User: The target is a Cro/CI family transcriptional regulator from Shewanella.

Target sequence: MKTQDAINHFGGDDKAGRKTLAQTLHISQASVSQWGENVPRLQALLLEKITNGALKANDPLLVQLQLNHAA

Starting antibody Fv, numbered sequentially along each chain: VH: QVQLVESGPEMRKPGESLKISCKTSGYTFTNAYIAWVRQLPGKGLQWMGIIEPLDSEIRYHPSVQGHVTMSTDSSLTTAYLQWSSLKASDTGIYYCARYDRNSNSDDDWSSWGQGTLVTVSS VL: DIQLTQSPDSLAVSLGERATINCKSSQSLAGDPVLFLLMAWYQHKSGQPPKLLFFWVSIRQSGVSDRFSGSGSGTDFTLTIDNLQAEDVALYYCQHFSYGSLNFGQGTKLEIK

This is the structural model for those sequences.
């Protein structure tokens, strides 16, 4: 998963996208700003699950994740 | 390999100062939170605070707010826990732990130091 | 500020039987799928650091026996140990982690009956 694709998914500009990513993942904006070209593995897994596959992690660990059954 | 190596056991009297350390290795120090967790005699595990080395943001558990100071030195990849004035009730085991929700490392959710025994008695 | 209540406080189980430990959060984690996932389980033996068993509710840490399982729904989280062995005697803690707080349950003491 490309970091820029995740940023674009969550915001209109890069600053807003990083802020929303940090809030959604419950991490600091500093942590998001540290990401390289690719989203870190565990964050990519969370993003695939919470976006219902709109962002792809392509990681076999995905099948072991339990999400709460919120609508 | 991720390792957290804590400083050795300490014996002190009430009112004395103390600074204990947690030397980390095997990961990028700014990629993870450092937490301090204690076990007082006859008690369970209790978190004391969380520090993010990346921006030096600190959050203390209310029970230790104002009593301890947490800090880091990124050049030494080391976290510190410090008392300006120890109490007998501070006697216990103090663990440092690394929590990596950013997971630039695929293998570790959390990693723990071996613990530092702190004994405070007259 | 999420408080965790474990049940039971102590448990005695015969060798080869199943031990079940429950953890209940003080607040519903429904509606935030990331907060729900931030639940972990630890085994703590005297003289050793806590050992991570599970993170994200159900993901087994490397080196943890498949006799252990973790699950959760809503506010309720469960650690199960099948075919109990003598080496499983320990304190067990649930733990919820967010970057702003790190709360443990009060612990459950597991003993051989």
């Amino acid at each position: 998963m490309k970091t820029q694709d995740a940023i674009n998914h969550f915001g209109g500009d890069d600053k807003a996208g990083r802020k929303t990513l940090a809030q959604t993942l419950h991490i600091s904006q500093a942590s998001v700003s540290q990401w390289g070209e690719n989203v870190p593995r565990l964050q990519a897994l969370l993003l695939e699950k919470i976006t219902n596959g709109a962002l792809k992690a392509n990681d076999p660990l995905l099948v072991q994740l339990q999400l709460n059954h919120a609508a | 390999q991720v390792q957290l190596v804590e400083s050795g056991p300490e014996m002190r009297k009430p009112g004395e100062s103390l600074k204990i350390s947690c030397k980390t290795s095997g990961y990028t120090f700014t990629n993870a939170y450092i937490a301090w967790v204690r076990q007082l005699p006859g008690k369970g595990l209790q978190w004391m605070g969380i520090i993010e080395p990346l921006d030096s943001e600190i959050r203390y558990h209310p029970s230790v707010q104002g009593h301890v100071t947490m800090s880091t030195d990124s050049s030494l990849t080391t976290a510190y826990l410090q008392w300006s004035s120890l109490k007998a009730s501070d006697t216990g085991i103090y663990y440092c732990a690394r929590y990596d929700r950013n997971s630039n490392s695929d293998d570790d959710w959390s990693s723990w130091g071996q613990g530092t025994l702190v004994t405070v008695s007259s | 500020d999420i408080q965790l209540t474990q049940s039971p406080d102590s448990l005695a189980v015969s060798l080869g039987e199943r031990a079940t430990i429950n953890c209940k959060s003080s607040q519903s984690l429904a509606g935030d799928p990331v907060l729900f996932l931030l639940m972990a389980w630890y085994q703590h033996k005297s003289g050793q650091p806590p050992k991570l068993l599970f993170f994200w509710v159900s993901i087994r840490q490397s080196g943890v026996s498949d006799r252990f399982s973790g699950s959760g729904s809503g506010t309720d989280f469960t650690l199960t140990i099948d075919n109990l062995q003598a080496e499983d005697v320990a304190l067990y803690y649930c733990q919820h982690f967010s970057y702003g707080s790190l709360n443990f349950g009060q612990g459950t003491k597991l003993e051989i009956k």

Reply: The structures are computed, not measured, so every effect on binding is a prediction.

User: Good or bad for binding: heavy N102T + light V34E?

Reply: Very bad, by prediction. Heavy N102 hydrogen-bonds to target S31, and light V34 in CDR-L1 nestles against target L25, H26 and I50. The variant cannot be placed reliably, so its contacts are unknown. A charge may suit that largely nonpolar patch poorly, but either swap could be responsible.

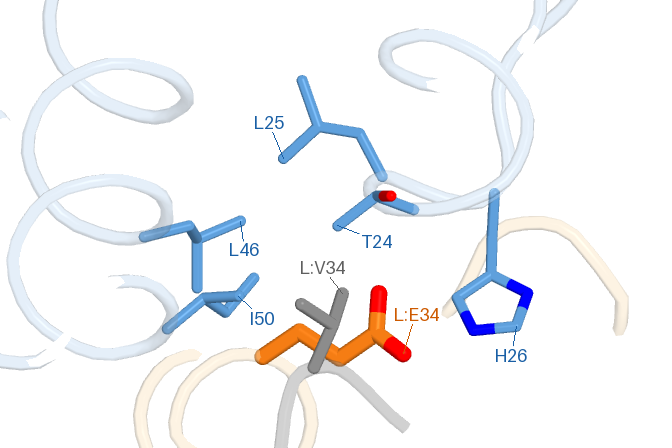
Light V34E, with the old side chain gray, the new one orange, and target T24, L25, H26, L46 and I50 blue. In every panel, a dashed line is a polar contact in that particular model; the discussion ignores those that don't recur across predictions.

User: What's light V34P likely to do to binding?

Reply: Likely diminish it. Again no dependable pose emerges. Proline restricts the backbone and may distort the loop that holds valine against the target. The starting design stays.

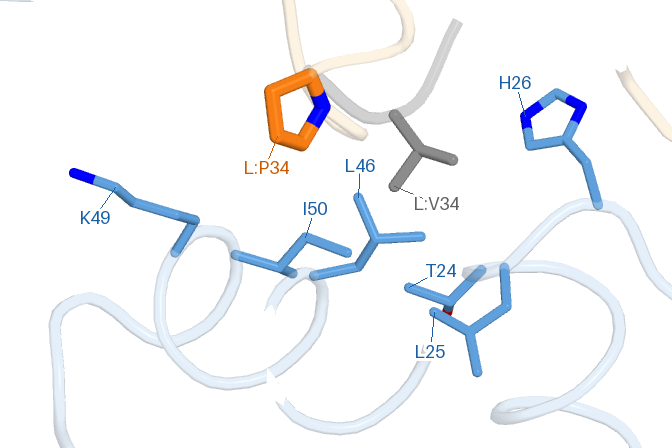
Light V34P beside target L25, H26, L46 and I50.

User: Does heavy S103G + light S98N improve complementarity at the interface?

Reply: Yes, predicted binding improves greatly, making this the best design so far. Heavy 103 in CDR-H3 only grazes the target before and after, and light 98 has no lasting contact. However, heavy N102 now meets target P40 and forms backbone-to-backbone hydrogen bonds with target R41 and L42. Bonds to target S31 and N68 are lost. Glycine's flexibility may let the loop settle, though neither swap is tested alone.

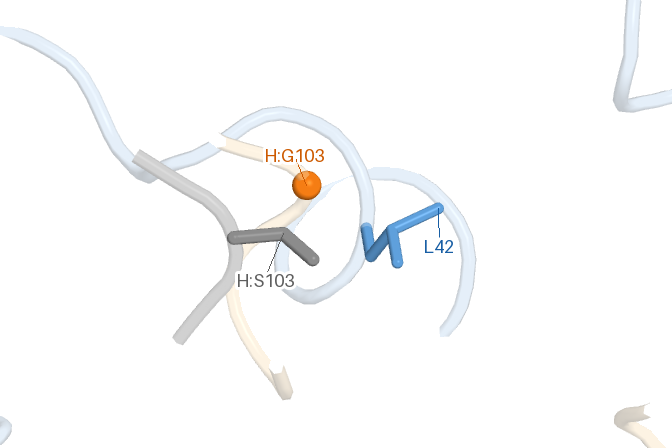
Heavy S103G beside target L42.

User: Does heavy R101F + light P33M impair binding?

Reply: Yes, modelled binding is impaired. Heavy R101 hydrogen-bonds to the backbone of target L25 and H26, which phenylalanine's ring cannot do. Light M33 keeps proline's contact with target I50 and adds K49 and H69, apparently without making up the loss.

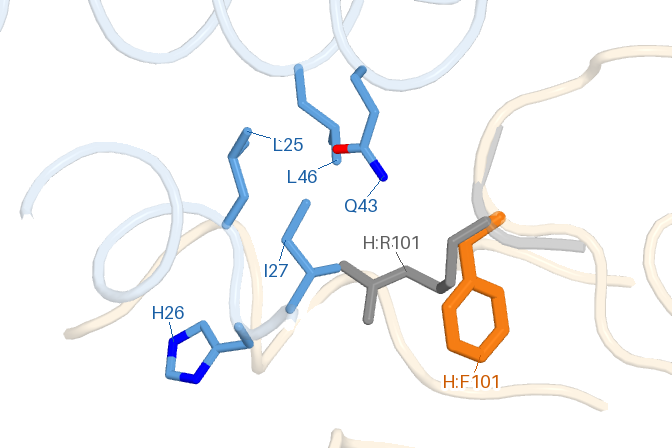
Heavy R101F among target L25, H26, I27 and Q43.

User: Good or bad for binding: light W56L?

Reply: Good, by prediction, and it is carried forward. In CDR-L2, tryptophan lies against target L42, L45, L46 and L65, a patch that leucine only skims. But light L37, F55 and V57 gain contacts with target L46, L42 and N68, respectively. The smaller side chain may let its neighbours move closer.

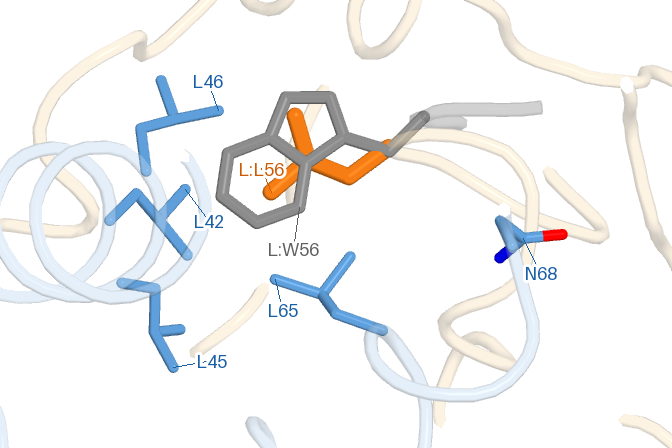
Light W56L with target L42, L45, L46, L65 and N68.

User: What's heavy G103E likely to do to binding?

Reply: Likely diminish it. Glutamate, like glycine, makes little contact itself. Heavy N102 gains a hydrogen bond to target W35 but loses those to R41, L42 and Q43, suggesting that glycine supports the loop's shape.

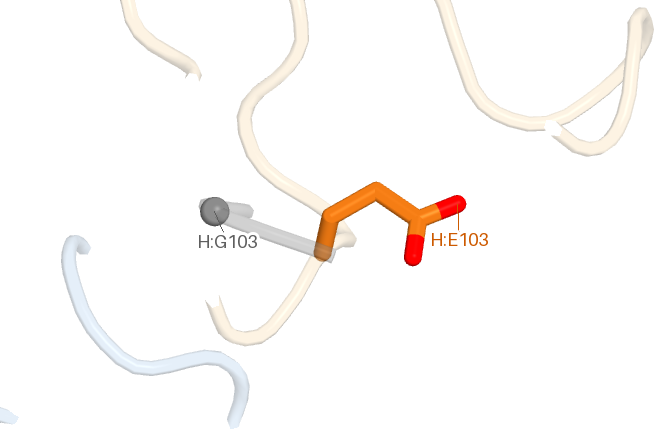
Heavy G103E, with the old binder laid onto the new pose.

User: Does heavy N102D improve complementarity with the target?

Reply: No, predicted binding is about the same, so the swap is not kept. Aspartate has nearly asparagine's shape and preserves the contact with target P40, the backbone bonds with R41 and L42, and the hydrogen bond to Q43.

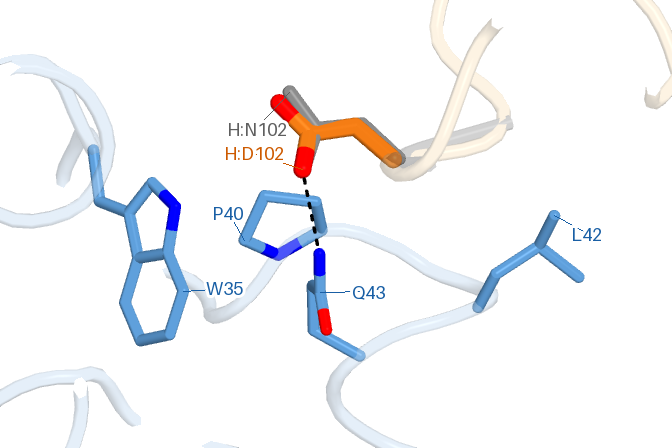
Heavy N102D near target W35, P40, L42 and Q43.

User: Does heavy R101Q + light V34I + light S58L impair binding?

Reply: Yes, computed binding is severely impaired. Heavy Q101 lacks arginine's bonds to the backbone of target L25 and H26. Light L58 trades serine's hydrogen bonds to target Q64 and N68 for packing against L65 and N68, while light I34 adds target L46. The lost bonds may outweigh the extra packing, but this trial cannot apportion blame.

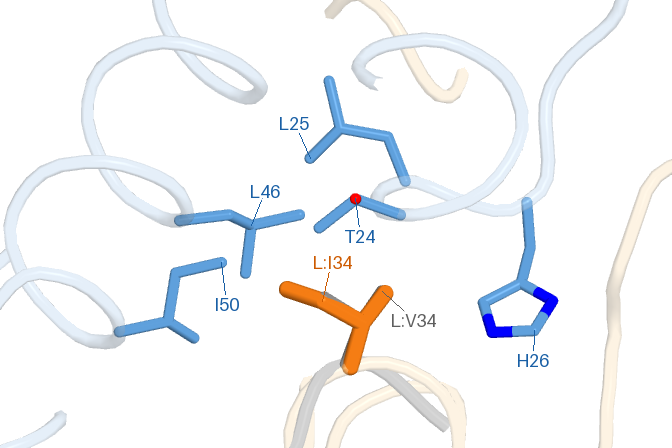
Light V34I among target L25, H26, L46 and I50.

User: Good or bad for binding: light F36L + light L56V?

Reply: Bad, as modelled. Light F36 rests against N68, H69 and A70 in the target's tail, where leucine finds no stable hold. Light V56 meets target L65 more firmly than leucine does, but light S58 loses its bond to target N68. Removing the ring is a plausible cost, though not an isolated one.

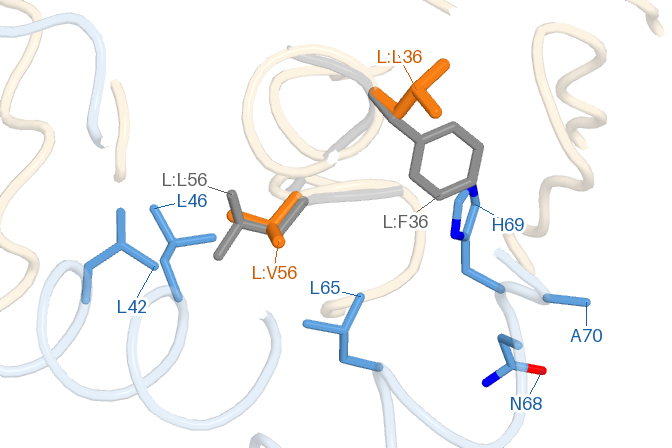
Light F36L + light L56V with target L42, L46, L65, N68, H69 and A70.

User: What's heavy N102M + heavy G103M likely to do to binding?

Reply: Likely weaken it. Both methionines merely brush the target, and heavy N102's bonds to target R41, L42 and Q43 disappear. Heavy R101 also loses its bond to target H26. This stretch of CDR-H3 may accommodate long side chains poorly.

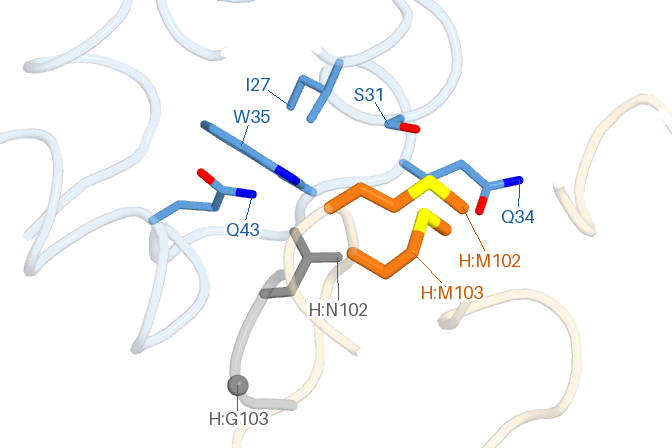
Heavy N102M + heavy G103M near target S31, Q34, W35 and Q43, with the old binder laid onto the new pose.

User: Does light F55T + light L56I improve complementarity?

Reply: No, predicted binding worsens sharply. Light F55, a framework residue, leans on target L42, and threonine loses that contact. Light I56 sits more closely than leucine against target L42, L46 and L65, but light V57 and S58 let go of target N68. Closer packing at light 56 seems unable to offset the losses around it.

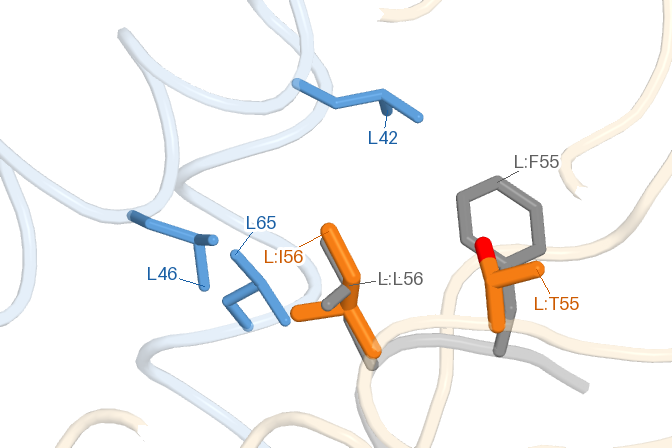
Light F55T + light L56I facing target L42, L46 and L65.

User: Does heavy L54P + heavy N102Q + heavy G103A impair binding?

Reply: Yes, a large loss is expected. In CDR-H2, proline gives up heavy L54's contacts with target A30 and Q34. Heavy Q102 still touches target P40 but lacks asparagine's hydrogen bonds. Heavy A103 takes over the backbone bond to target R41, and heavy D106 gains a salt bridge there, apparently too little to compensate. No single swap can be blamed.

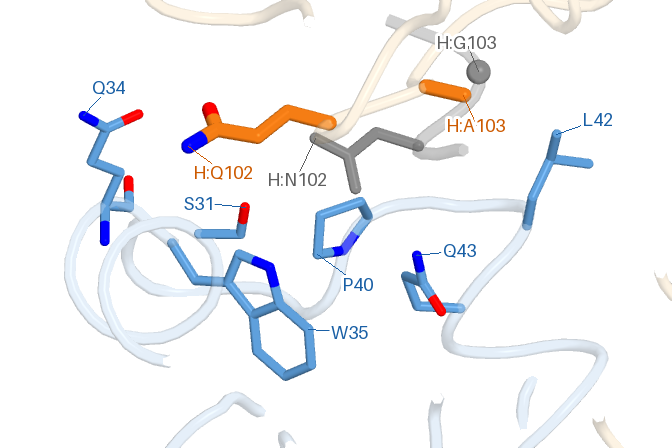
Heavy N102Q + heavy G103A near target W35, P40, L42 and Q43.

User: Good or bad for binding: heavy R101Q alone?

Reply: Bad, by prediction. Arginine lies along target I27 and bonds to the backbone of L25 and H26, whereas glutamine only grazes them. It probably lacks the reach and the multiple hydrogen-bond donors that suit this target loop.

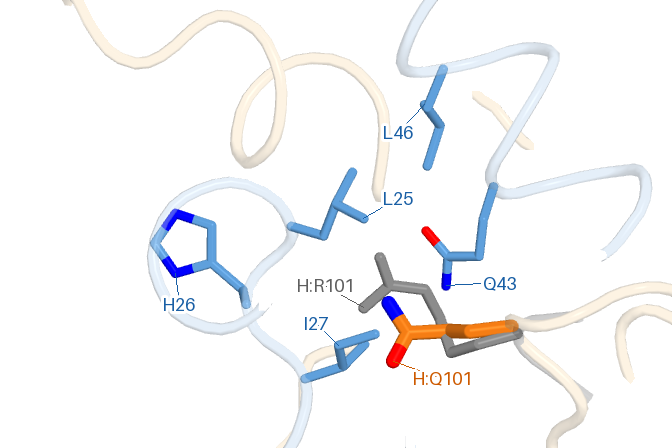
Heavy R101Q beside target L25, H26, I27 and Q43.

User: What's heavy E52N + light S58A likely to do to binding?

Reply: Likely reduce it. Heavy E52 hydrogen-bonds to target S28, a contact the shorter asparagine loses. Light A58 has no hydroxyl to continue serine's bonds to target N68 and the backbone of Q64. Either loss could matter.

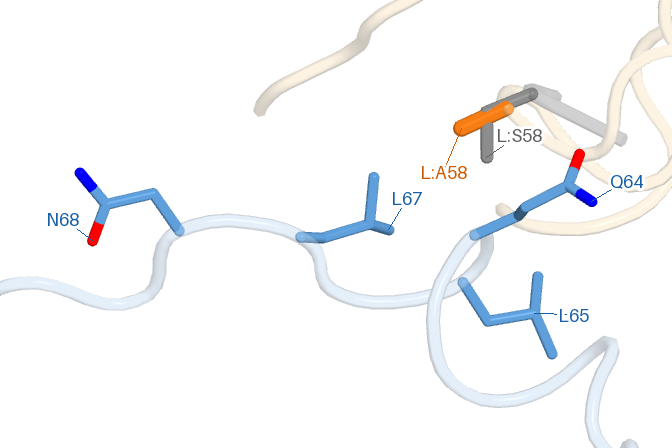
Light S58A near target Q64, L65, L67 and N68.

User: Does heavy D55N + heavy N102D + light Y99F improve complementarity?

Reply: Predicted binding does improve, and this becomes the best design so far. The contacts do not explain why. Heavy 55 still skims target S28 and A30, heavy D102 keeps asparagine's contacts, and light F99 loses tyrosine's contact with target S28. Since heavy N102D alone is about neutral, the gain may come from the other swaps or from the combination.

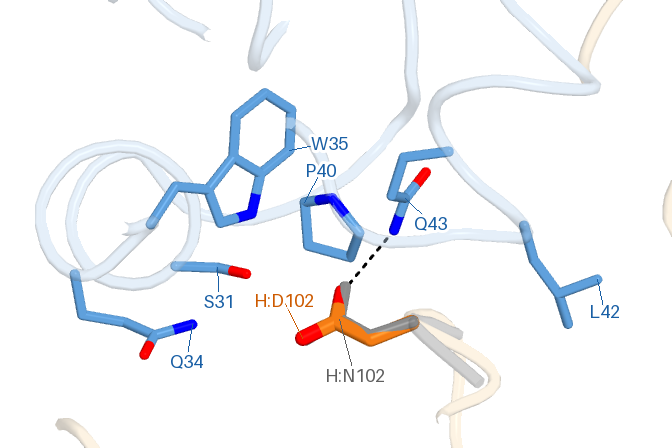
Heavy N102D with target S31, Q34, W35, P40, L42 and Q43.

User: Does light F55L impair binding?

Reply: Yes, modelled binding suffers. Leucine hardly reaches target L42, where phenylalanine sits snugly. Heavy R101 also shifts to target S31, losing its side-chain bonds to L25, H26 and Q43. The ring may help keep the wider interface aligned.

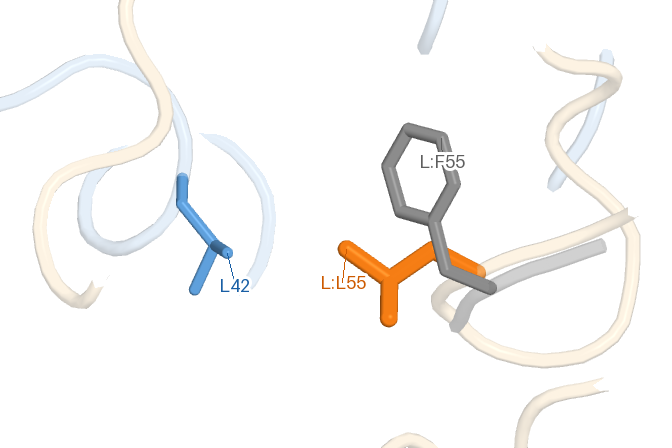
Light F55L next to target L42.

User: Good or bad for binding: heavy Y33R + light L37M?

Reply: Very bad, as computed. Heavy 33 in CDR-H1 goes from grazing target I27 to grazing S31, while heavy E52 and L54 lose their hold on target S28, A30 and S31. Light M37 keeps leucine's contact with target L46 and adds K49 and L65. Arginine may disturb CDR-H2, though the swaps' effects cannot be separated.

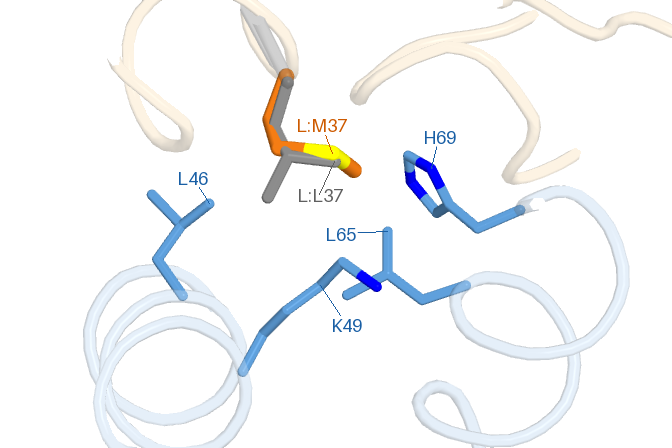
Light L37M among target L46, K49, L65 and H69.

User: Which design is best overall?

Reply: The one carrying heavy D55N + N102D + S103G and light W56L + S98N + Y99F. It is predicted to bind far better than the start, with a confidently modelled interface.

Final design: VH: QVQLVESGPEMRKPGESLKISCKTSGYTFTNAYIAWVRQLPGKGLQWMGIIEPLNSEIRYHPSVQGHVTMSTDSSLTTAYLQWSSLKASDTGIYYCARYDRDGNSDDDWSSWGQGTLVTVSS VL: DIQLTQSPDSLAVSLGERATINCKSSQSLAGDPVLFLLMAWYQHKSGQPPKLLFFLVSIRQSGVSDRFSGSGSGTDFTLTIDNLQAEDVALYYCQHFNFGSLNFGQGTKLEIK

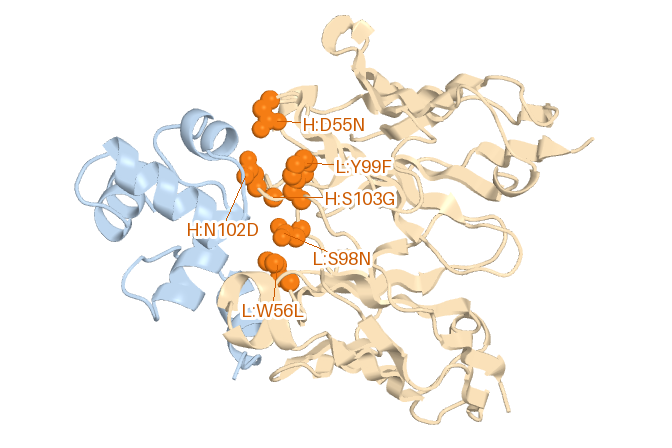
The final complex, with the target pale blue, the binder pale orange and side chains that differ from the start as orange spheres.

User: What does this target want from a binder?

Reply: On the heavy chain, the predictions favor arginine at 101 to reach the backbone of target L25 and H26. They favor compact asparagine or aspartate at heavy 102, followed by glycine, for backbone pairing with target R41 and L42. Heavy E52 and L54 supply a hydrogen bond and packing around target S28 to S31, though neither is tested alone.

On the light chain, they favor valine at 34 against target L25, H26 and I50, phenylalanine at light 55 against target L42, and leucine over tryptophan at light 56. Combined swaps also suggest keeping light F36's ring and light S58's hydroxyl near the target's tail.

They disfavor long side chains at heavy 102 and 103, proline and possibly a charge at light 34, and smaller residues at light 55. Extra packing is a poor trade in these models when it comes with the loss of heavy R101's hydrogen bonds to the target backbone.